# Side-chain changes in a minibinder against a luciferase domain-containing protein

The target is a luciferase domain-containing protein from Acidobacteriota. Its site combines strands bearing histidines, arginines and a tryptophan with neighbouring loops and helices, and the binder was a 77-residue minibinder. All structures and binding effects described here were computed, and none were measured.

Target sequence: MKHLKKLEDDVSTWPNISVHPHRFGGREFRFGSAEVGHIHAGGIVDIPFPRSVHDVLLAEGLAEEHRWVPNSGWITFRVRSRSEEDLRHAIWLMRLSYLRYVLKAATDPRKLFEQESEQLNLSPQFKSLLEPFVPRTANHVSTESLPA

Starting binder: MFPPPDNLSPKSLKKYNKLMKKLAKKLNKLAPKLSKKQLAKAGQKFMQKHFPDLDDPDNQTMDYAFGEYVELFLKRR

Predicted starting complex, target first:
């Protein structure tokens, strides 16, 4: 499927992302050992989230409950053939999942979070929802120099 | 038949192997007595009991894999 190839090509360029086989011919994206999400034939994209994020995505109609793993952190989204909107939305969902991990590895997680929030055009609700992904710093004073 | 995902920590892999055997035995024992819908619920309860921390990436991976196993189990009946 042409759009799944575009999705894979895009996501595979993200820092620290590796691509692996997923059971039954799928492709899986990992940050280290942690799965960010995977794709199946027919345009099915499955992505794990913390339960709080999963619940808001479903409530806002931005993803579907996974058929086999309901009441979990897993969502499903179908990328219809030739739908550029679906492709962009799948990338957006995958980036949200990726954010959980890249923020933990970031030198300046607060700065990265603000940059990603703007690029992803996050609503105030989503920005607040993802705030816990930003690691707490041990710095108790205003930083007068850039983080190393 | 249903190999573990290759991204599990050694601790999670041990848990996977133990629990997959346990789930397989449970579903086979219940299958003559229960409908497909009841078996699906039994599998779901099993996953909820054993993978409660859904923020843990290994638990998310195992939860998905166990869901796949249950789905395939039900399709073969």
């Amino acid at each position: 499927m042409k759009h799944l190839k575009k999705l894979e090509d895009d996501v595979s360029t993200w820092p620290n992302i590796s691509v692996h086989p997923h059971r039954f011919g799928g492709r899986e994206f990992r940050f280290g050992s942690a799965e960010v999400g995977h794709i199946h034939a027919g345009g099915i994209v499955d992505i794990p989230f913390p339960r709080s994020v999963h619940d808001v995505l479903l409530a806002e109609g931005l993803a579907e409950e996974h058929r086999w793993v309901p009441n979990s952190g897993w969502i499903t989204f179908r990328v219809r053939s030739r739908s550029e909107e679906d492709l962009r939305h799948a990338i957006w969902l995958m980036r949200l999942s990726y954010l959980r991990y890249v923020l933990k590895a970031a030198t300046d997680p607060r700065k990265l979070f603000e940059q990603e929030s703007e690029q992803l055009n996050l609503s105030p609700q989503f920005k607040s929802l993802l705030e816990p992904f930003v690691p707490r710093t041990a710095n108790h004073v205003s930083t007068e120099s850039l983080p190393a | 038949m249903f190999p573990p995902p290759d991204n599990l920590s050694p601790k999670s892999l041990k848990k996977y192997n133990k629990l997959m055997k346990k789930l397989a035995k449970k579903l086979n024992k219940l299958a003559p007595k229960l409908s497909k819908k009841q078996l699906a619920k039994a599998g779901q309860k099993f996953m909820q009991k054993h993978f409660p921390d859904l923020d843990d990436p290994d638990n998310q991976t195992m939860d998905y894999a166990f869901g796949e196993y249950v789905e395939l189990f039900l399709k073969r009946r």

The binder's third helix lay across the site, with its N-terminal loop, its second helix and the loop linking those helices adding contacts around it. Each mutant was made from the best design so far and compared with it.

## The histidine cluster

With Y64E in place, the binder appeared to underperform the starting design in the prediction. Binder Y64, on the third helix, had nestled among target H22, H38, D46, H66 and W74, and hydrogen-bonded to H38, H40, D46 and H66. Glutamate still lay against H66 and W74, but lost the hydrogen bonds and brought a negative charge close to D46. Both effects probably counted against it, and tyrosine stayed.

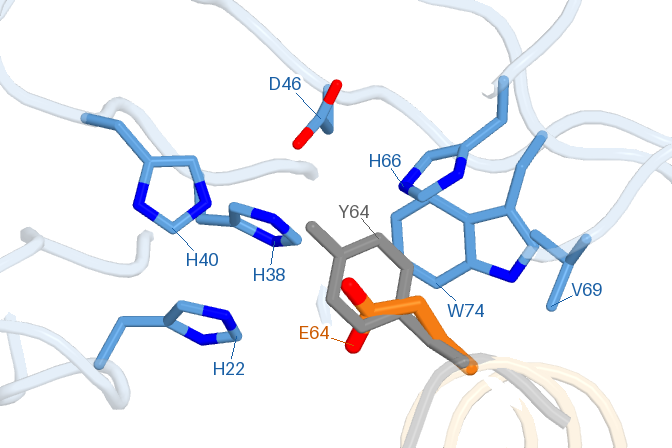
Y64E among target H22, H38, H40, D46, H66 and W74, with the old side chain gray, the new one orange and target residues blue. Throughout, dashed lines are the polar contacts of just the one model drawn; the text follows the consensus of the predictions, so the two can differ.

When Y64T was introduced, predicted binding weakened sharply. The mutant could not be placed reliably on the target, so its contacts were unknown. Threonine has a hydroxyl, but presumably on too short a side chain to reach tyrosine's partners.

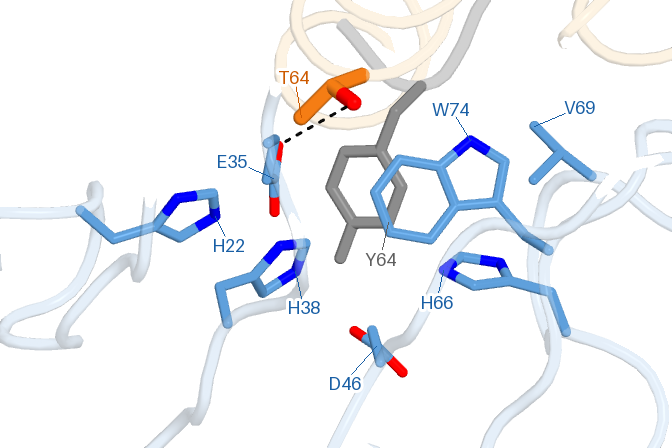
Y64T with target H22, H38, D46, H66 and W74.

## Around target R23

The predicted consequence of F2W was weakened binding. Binder F2, in the N-terminal loop, had rested against target R23. Tryptophan kept that contact and also reached target F24, so the contacts did not explain the loss. The change was dropped.

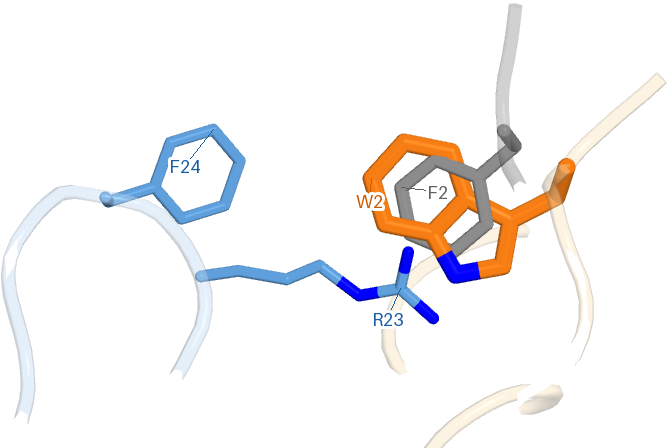
F2W beside target R23 and F24.

After A65K, modelled binding moved upward. Binder A65, on the third helix, had only grazed target R23, and lysine put a positive charge near that arginine, which would ordinarily be unfavourable. Binder E68 gained packing against R23, while hydrogen bonds from the binder's P3 backbone to R23 and from its Y64 to target H66 disappeared. These shifts offered no clear reason for the gain. A65K was carried forward.

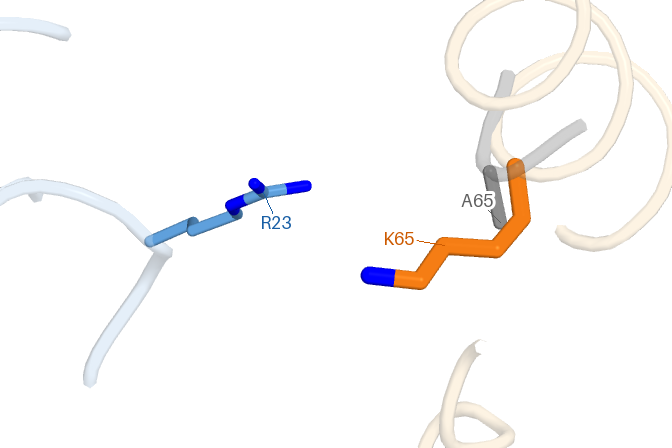
A65K next to target R23.

## Along the binder's third helix

For the P57D mutant, predicted affinity fell far below that of the best design so far. Binder P57, at the start of the helix, had sat against target A34 and Y101; with aspartate, no dependable complex emerged. I would infer that this patch suits a compact nonpolar ring better than a charge that prefers water, though proline's rigidity may also have mattered.

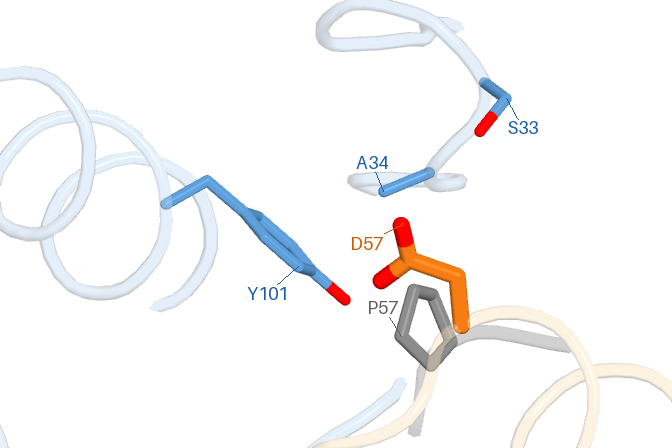
P57D near target S33, A34 and Y101.

With D63A in place, the binder appeared to match the best design so far in predicted binding. The aspartate had brushed target V69, S72 and W74, whereas alanine brushed only V69. Binder D55 gained contact with target P50 and hydrogen bonds to R51 and R100, while binder E68 lost its contact with target W68 and binder K65 no longer sat close to target R23. The carboxylate seemed dispensable, but the change was not kept.

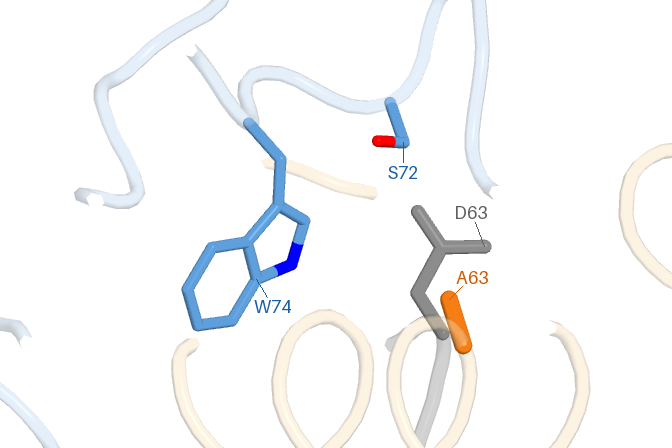
D63A beside target S72 and W74.

When E68P was introduced, computed binding became much weaker, and the binder's position was uncertain. Binder E68 had formed a salt bridge with target R23 and lain against both R23 and W68. Proline removes the charge and also disrupts helical hydrogen bonding, so this mutant could not separate the value of the salt bridge from that of an intact helix.

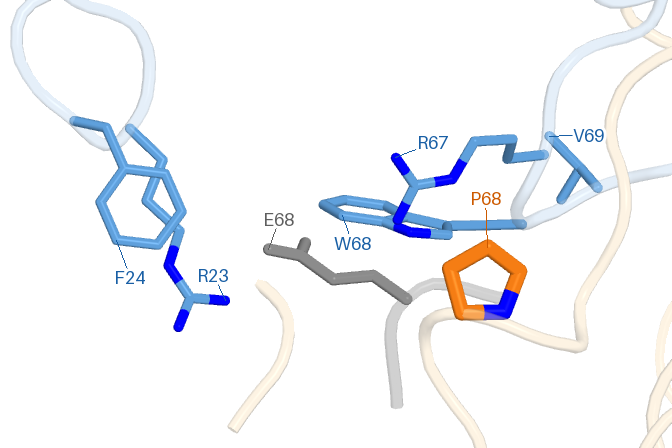
E68P laid onto the earlier design's pose, with target R23, F24, R67, W68 and V69.

The predicted consequence of Y64V was greatly weakened binding, with no trustworthy placement on the target. In the best design so far, the binder's tyrosine hydrogen-bonded to target H38, H40 and D46 and lay against H38, H66 and W74. Valine, short and branched like threonine but entirely nonpolar, could probably replace neither the bonds nor the ring.

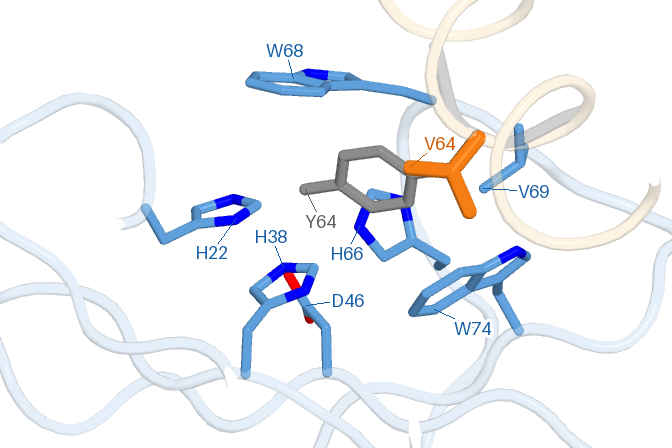
Y64V laid onto the earlier design's pose, with target H22, H38, D46, H66 and W74.

## The N-terminal loop at target R30 and S33

After N7P, modelled binding moved steeply downward. Binder N7 had leaned on target R30 and hydrogen-bonded to the backbone of S33. The mutant gave no reliable arrangement to inspect, but proline lacks the side-chain amide and restricts the loop's shape, and either could have mattered.

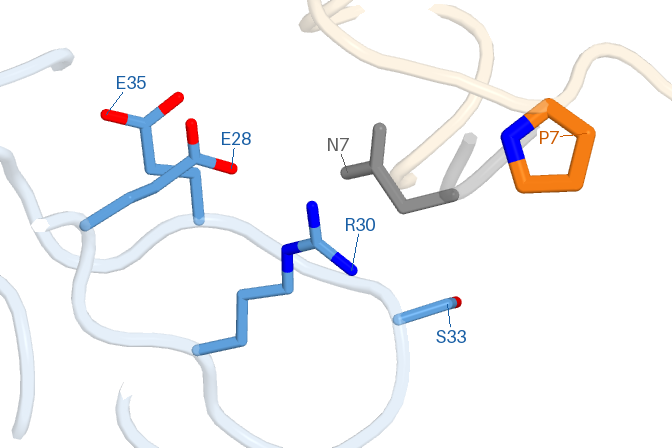
N7P with target E28, R30, S33 and E35.

For the N7Q mutant, predicted affinity fell. Glutamine kept the amide and touched target R30 and S33, but hydrogen-bonded to R30 in place of the S33 backbone. An extra methylene apparently put the amide out of register with its original partner. Asparagine was retained.

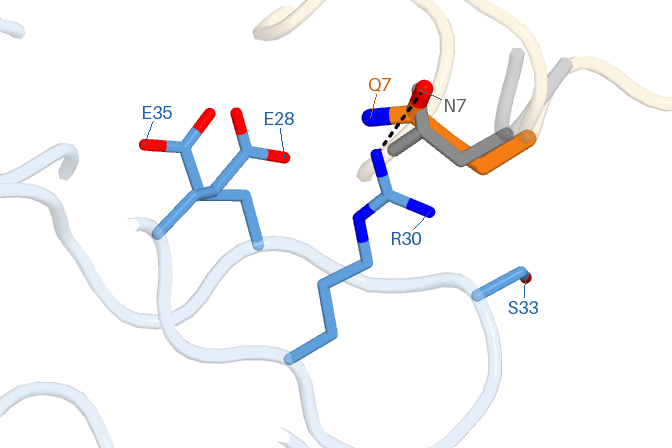
N7Q with target E28, R30, S33 and E35.

## The target surface from H66 to W74

With Q48D in place, the binder appeared to fall far short of the best design so far in the prediction. Binder Q48, on the second helix, had made only glancing contact with target N71. Aspartate made no persistent contact, although binder D55 picked up one with target P50. So small a loss of contact hardly explained the result; aspartate's poor helix propensity may have contributed.

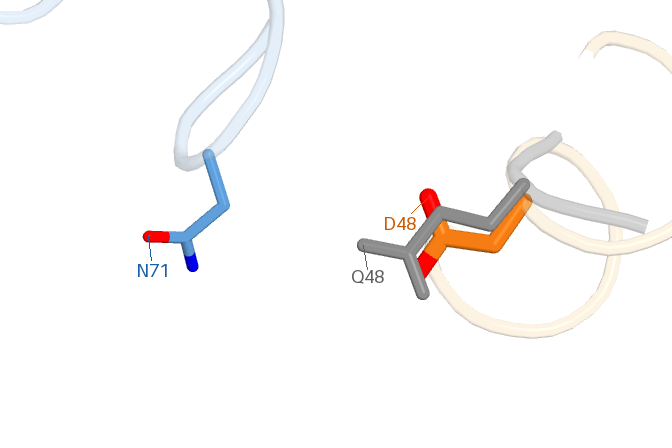
Q48D near target N71.

When G67I was introduced, predicted binding weakened greatly. Binder G67, on the third helix, had just skimmed target W68 and V69, and isoleucine pressed against both, as well as H66. Binder M47, Q60 and E71 made new contacts too, but Q60 lost its hydrogen bond to the target F49 backbone, and binder E68 lost packing against target R23 and W68. My reading is that the added bulk shifted a helix that glycine had allowed to sit close.

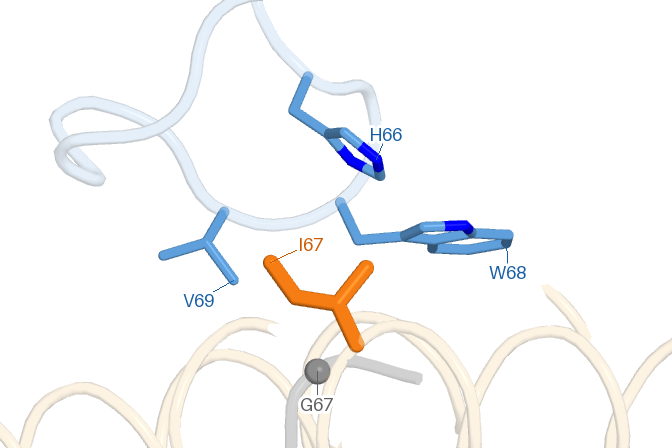
G67I against target H66, W68 and V69.

The predicted consequence of Y64F was much weaker binding. Phenylalanine kept the ring contacts with target H38, H66 and W74 but lost the hydrogen bonds to H38, H40 and D46. Since only the hydroxyl was removed, this was the cleanest evidence that those bonds mattered. Even glutamate, tried on the starting design, had cost less, so hydrophobic filling alone seemed a poor answer to this polar pocket.

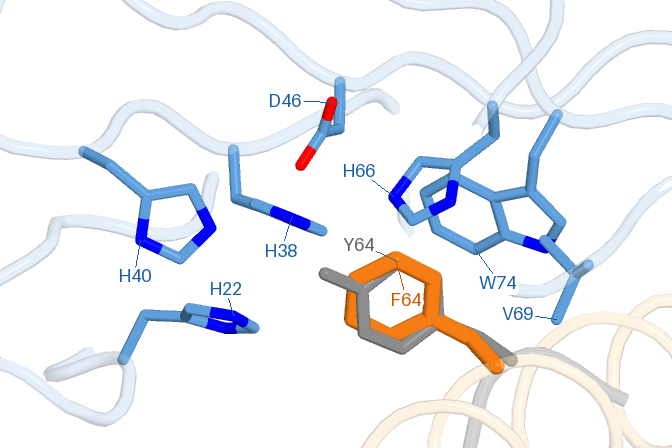
Y64F among target H22, H38, H40, D46, H66 and W74.

After Q44S, modelled binding moved far downward. Binder Q44, on the second helix, had rested on target P70, whereas serine scarcely reached P70 and N71. New contacts from binder D55 to target P50 and from binder Q60 to target Y101 did not compensate. Glutamine's length was probably needed to bridge the gap, and it stayed.

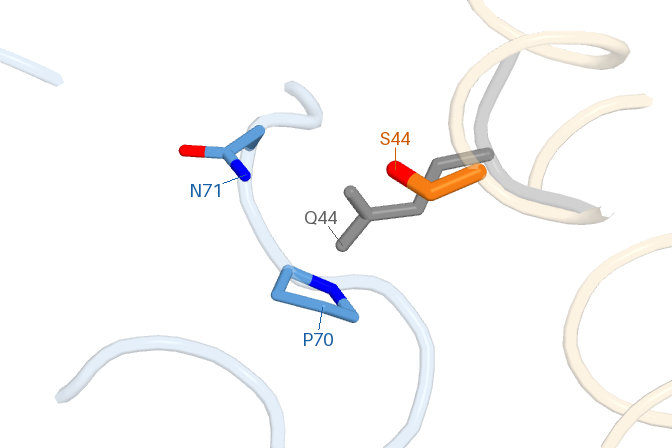
Q44S beside target P70 and N71.

## The linking loop and the adjoining helix

For the L54T mutant, predicted affinity rose. Binder L54, in the linking loop, had lain against target R51 and S72, with its backbone hydrogen-bonded to R100. Threonine made only light contact with target F49, R51, N71 and S72. Binder D55 now met target P50, hydrogen-bonded to the R51 backbone and took over the backbone bond to R100. A smaller, more polar residue may have let the loop settle better, though the same D55 contacts had appeared earlier without a gain. L54T was carried forward alongside A65K.

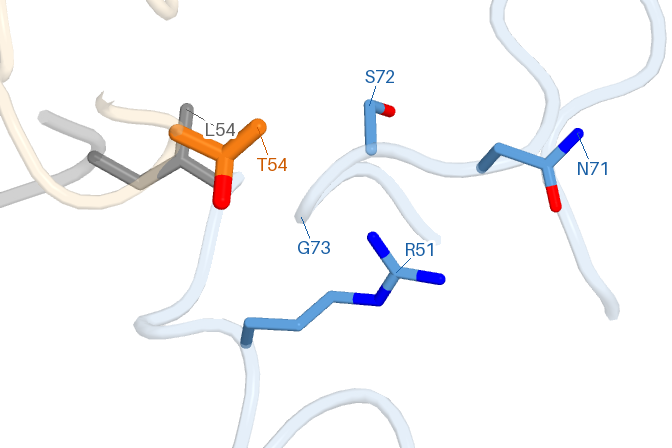
L54T with target R51, N71, S72 and G73.

With D63A in place on this background, the binder appeared to outbind the best design so far in the prediction. The aspartate had by now been lying against target V69, and alanine only lightly touched V69 and S72. Binder Q48 gained a hydrogen bond to the target P70 backbone, binder P52 gained a backbone bond to target R51, and binder T54 met target P50, while D55 gave up its recent contacts. Removing a charge beside a nonpolar valine may have helped. The change was kept, and since it had been neutral before L54T, its value evidently depended on the neighbouring loop.

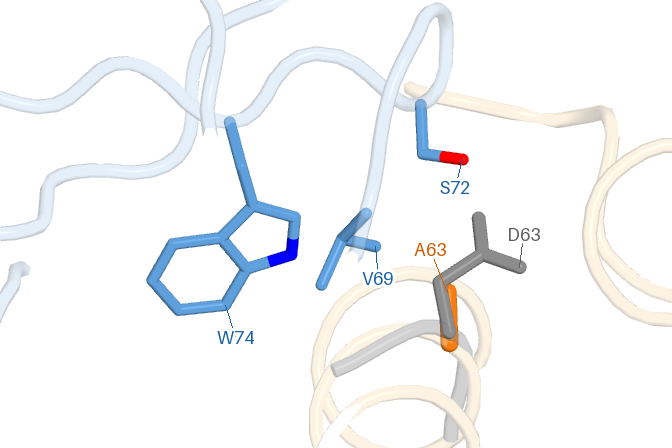
D63A with target V69, S72 and W74.

## The complete interface

The best design overall combined L54T, D63A and A65K. It was predicted to bind far better than the start, with a confidently modelled interface.

Final binder: MFPPPDNLSPKSLKKYNKLMKKLAKKLNKLAPKLSKKQLAKAGQKFMQKHFPDTDDPDNQTMAYKFGEYVELFLKRR

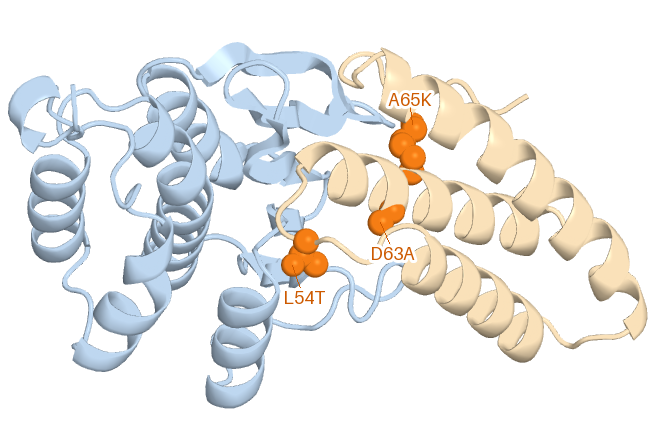
The whole final complex, with the target pale blue, the binder pale orange and the side chains that differ from the start as orange spheres.

## What this target wants from a binder

Above all, the predictions favored tyrosine at binder position 64, with its ring against target H66 and W74 and its hydroxyl bonded to H38, H40 and D46. Around it, they favored binder P57 against target A34 and Y101, a short amide at binder 7 for the target S33 backbone, and glutamines at binder 44 and 48 reaching toward target P70. Binder E68 paired with target R23, although only proline was tried in its place. Binder D6, salt-bridged to target R30, and Q60, bonded to target F49, W74 and R100, also carried the modelled interface but were never varied.

The predictions also favored small residues near target V69 and S72: glycine at binder 67, threonine at 54 and, with that threonine, alanine at 63. Lysine was preferred at binder 65, for unclear reasons. They argued against aspartate at binder 48 or 57, proline at 7 or 68, shortening 44, and extra bulk at 2 or 67, even where that bulk touched more of the target.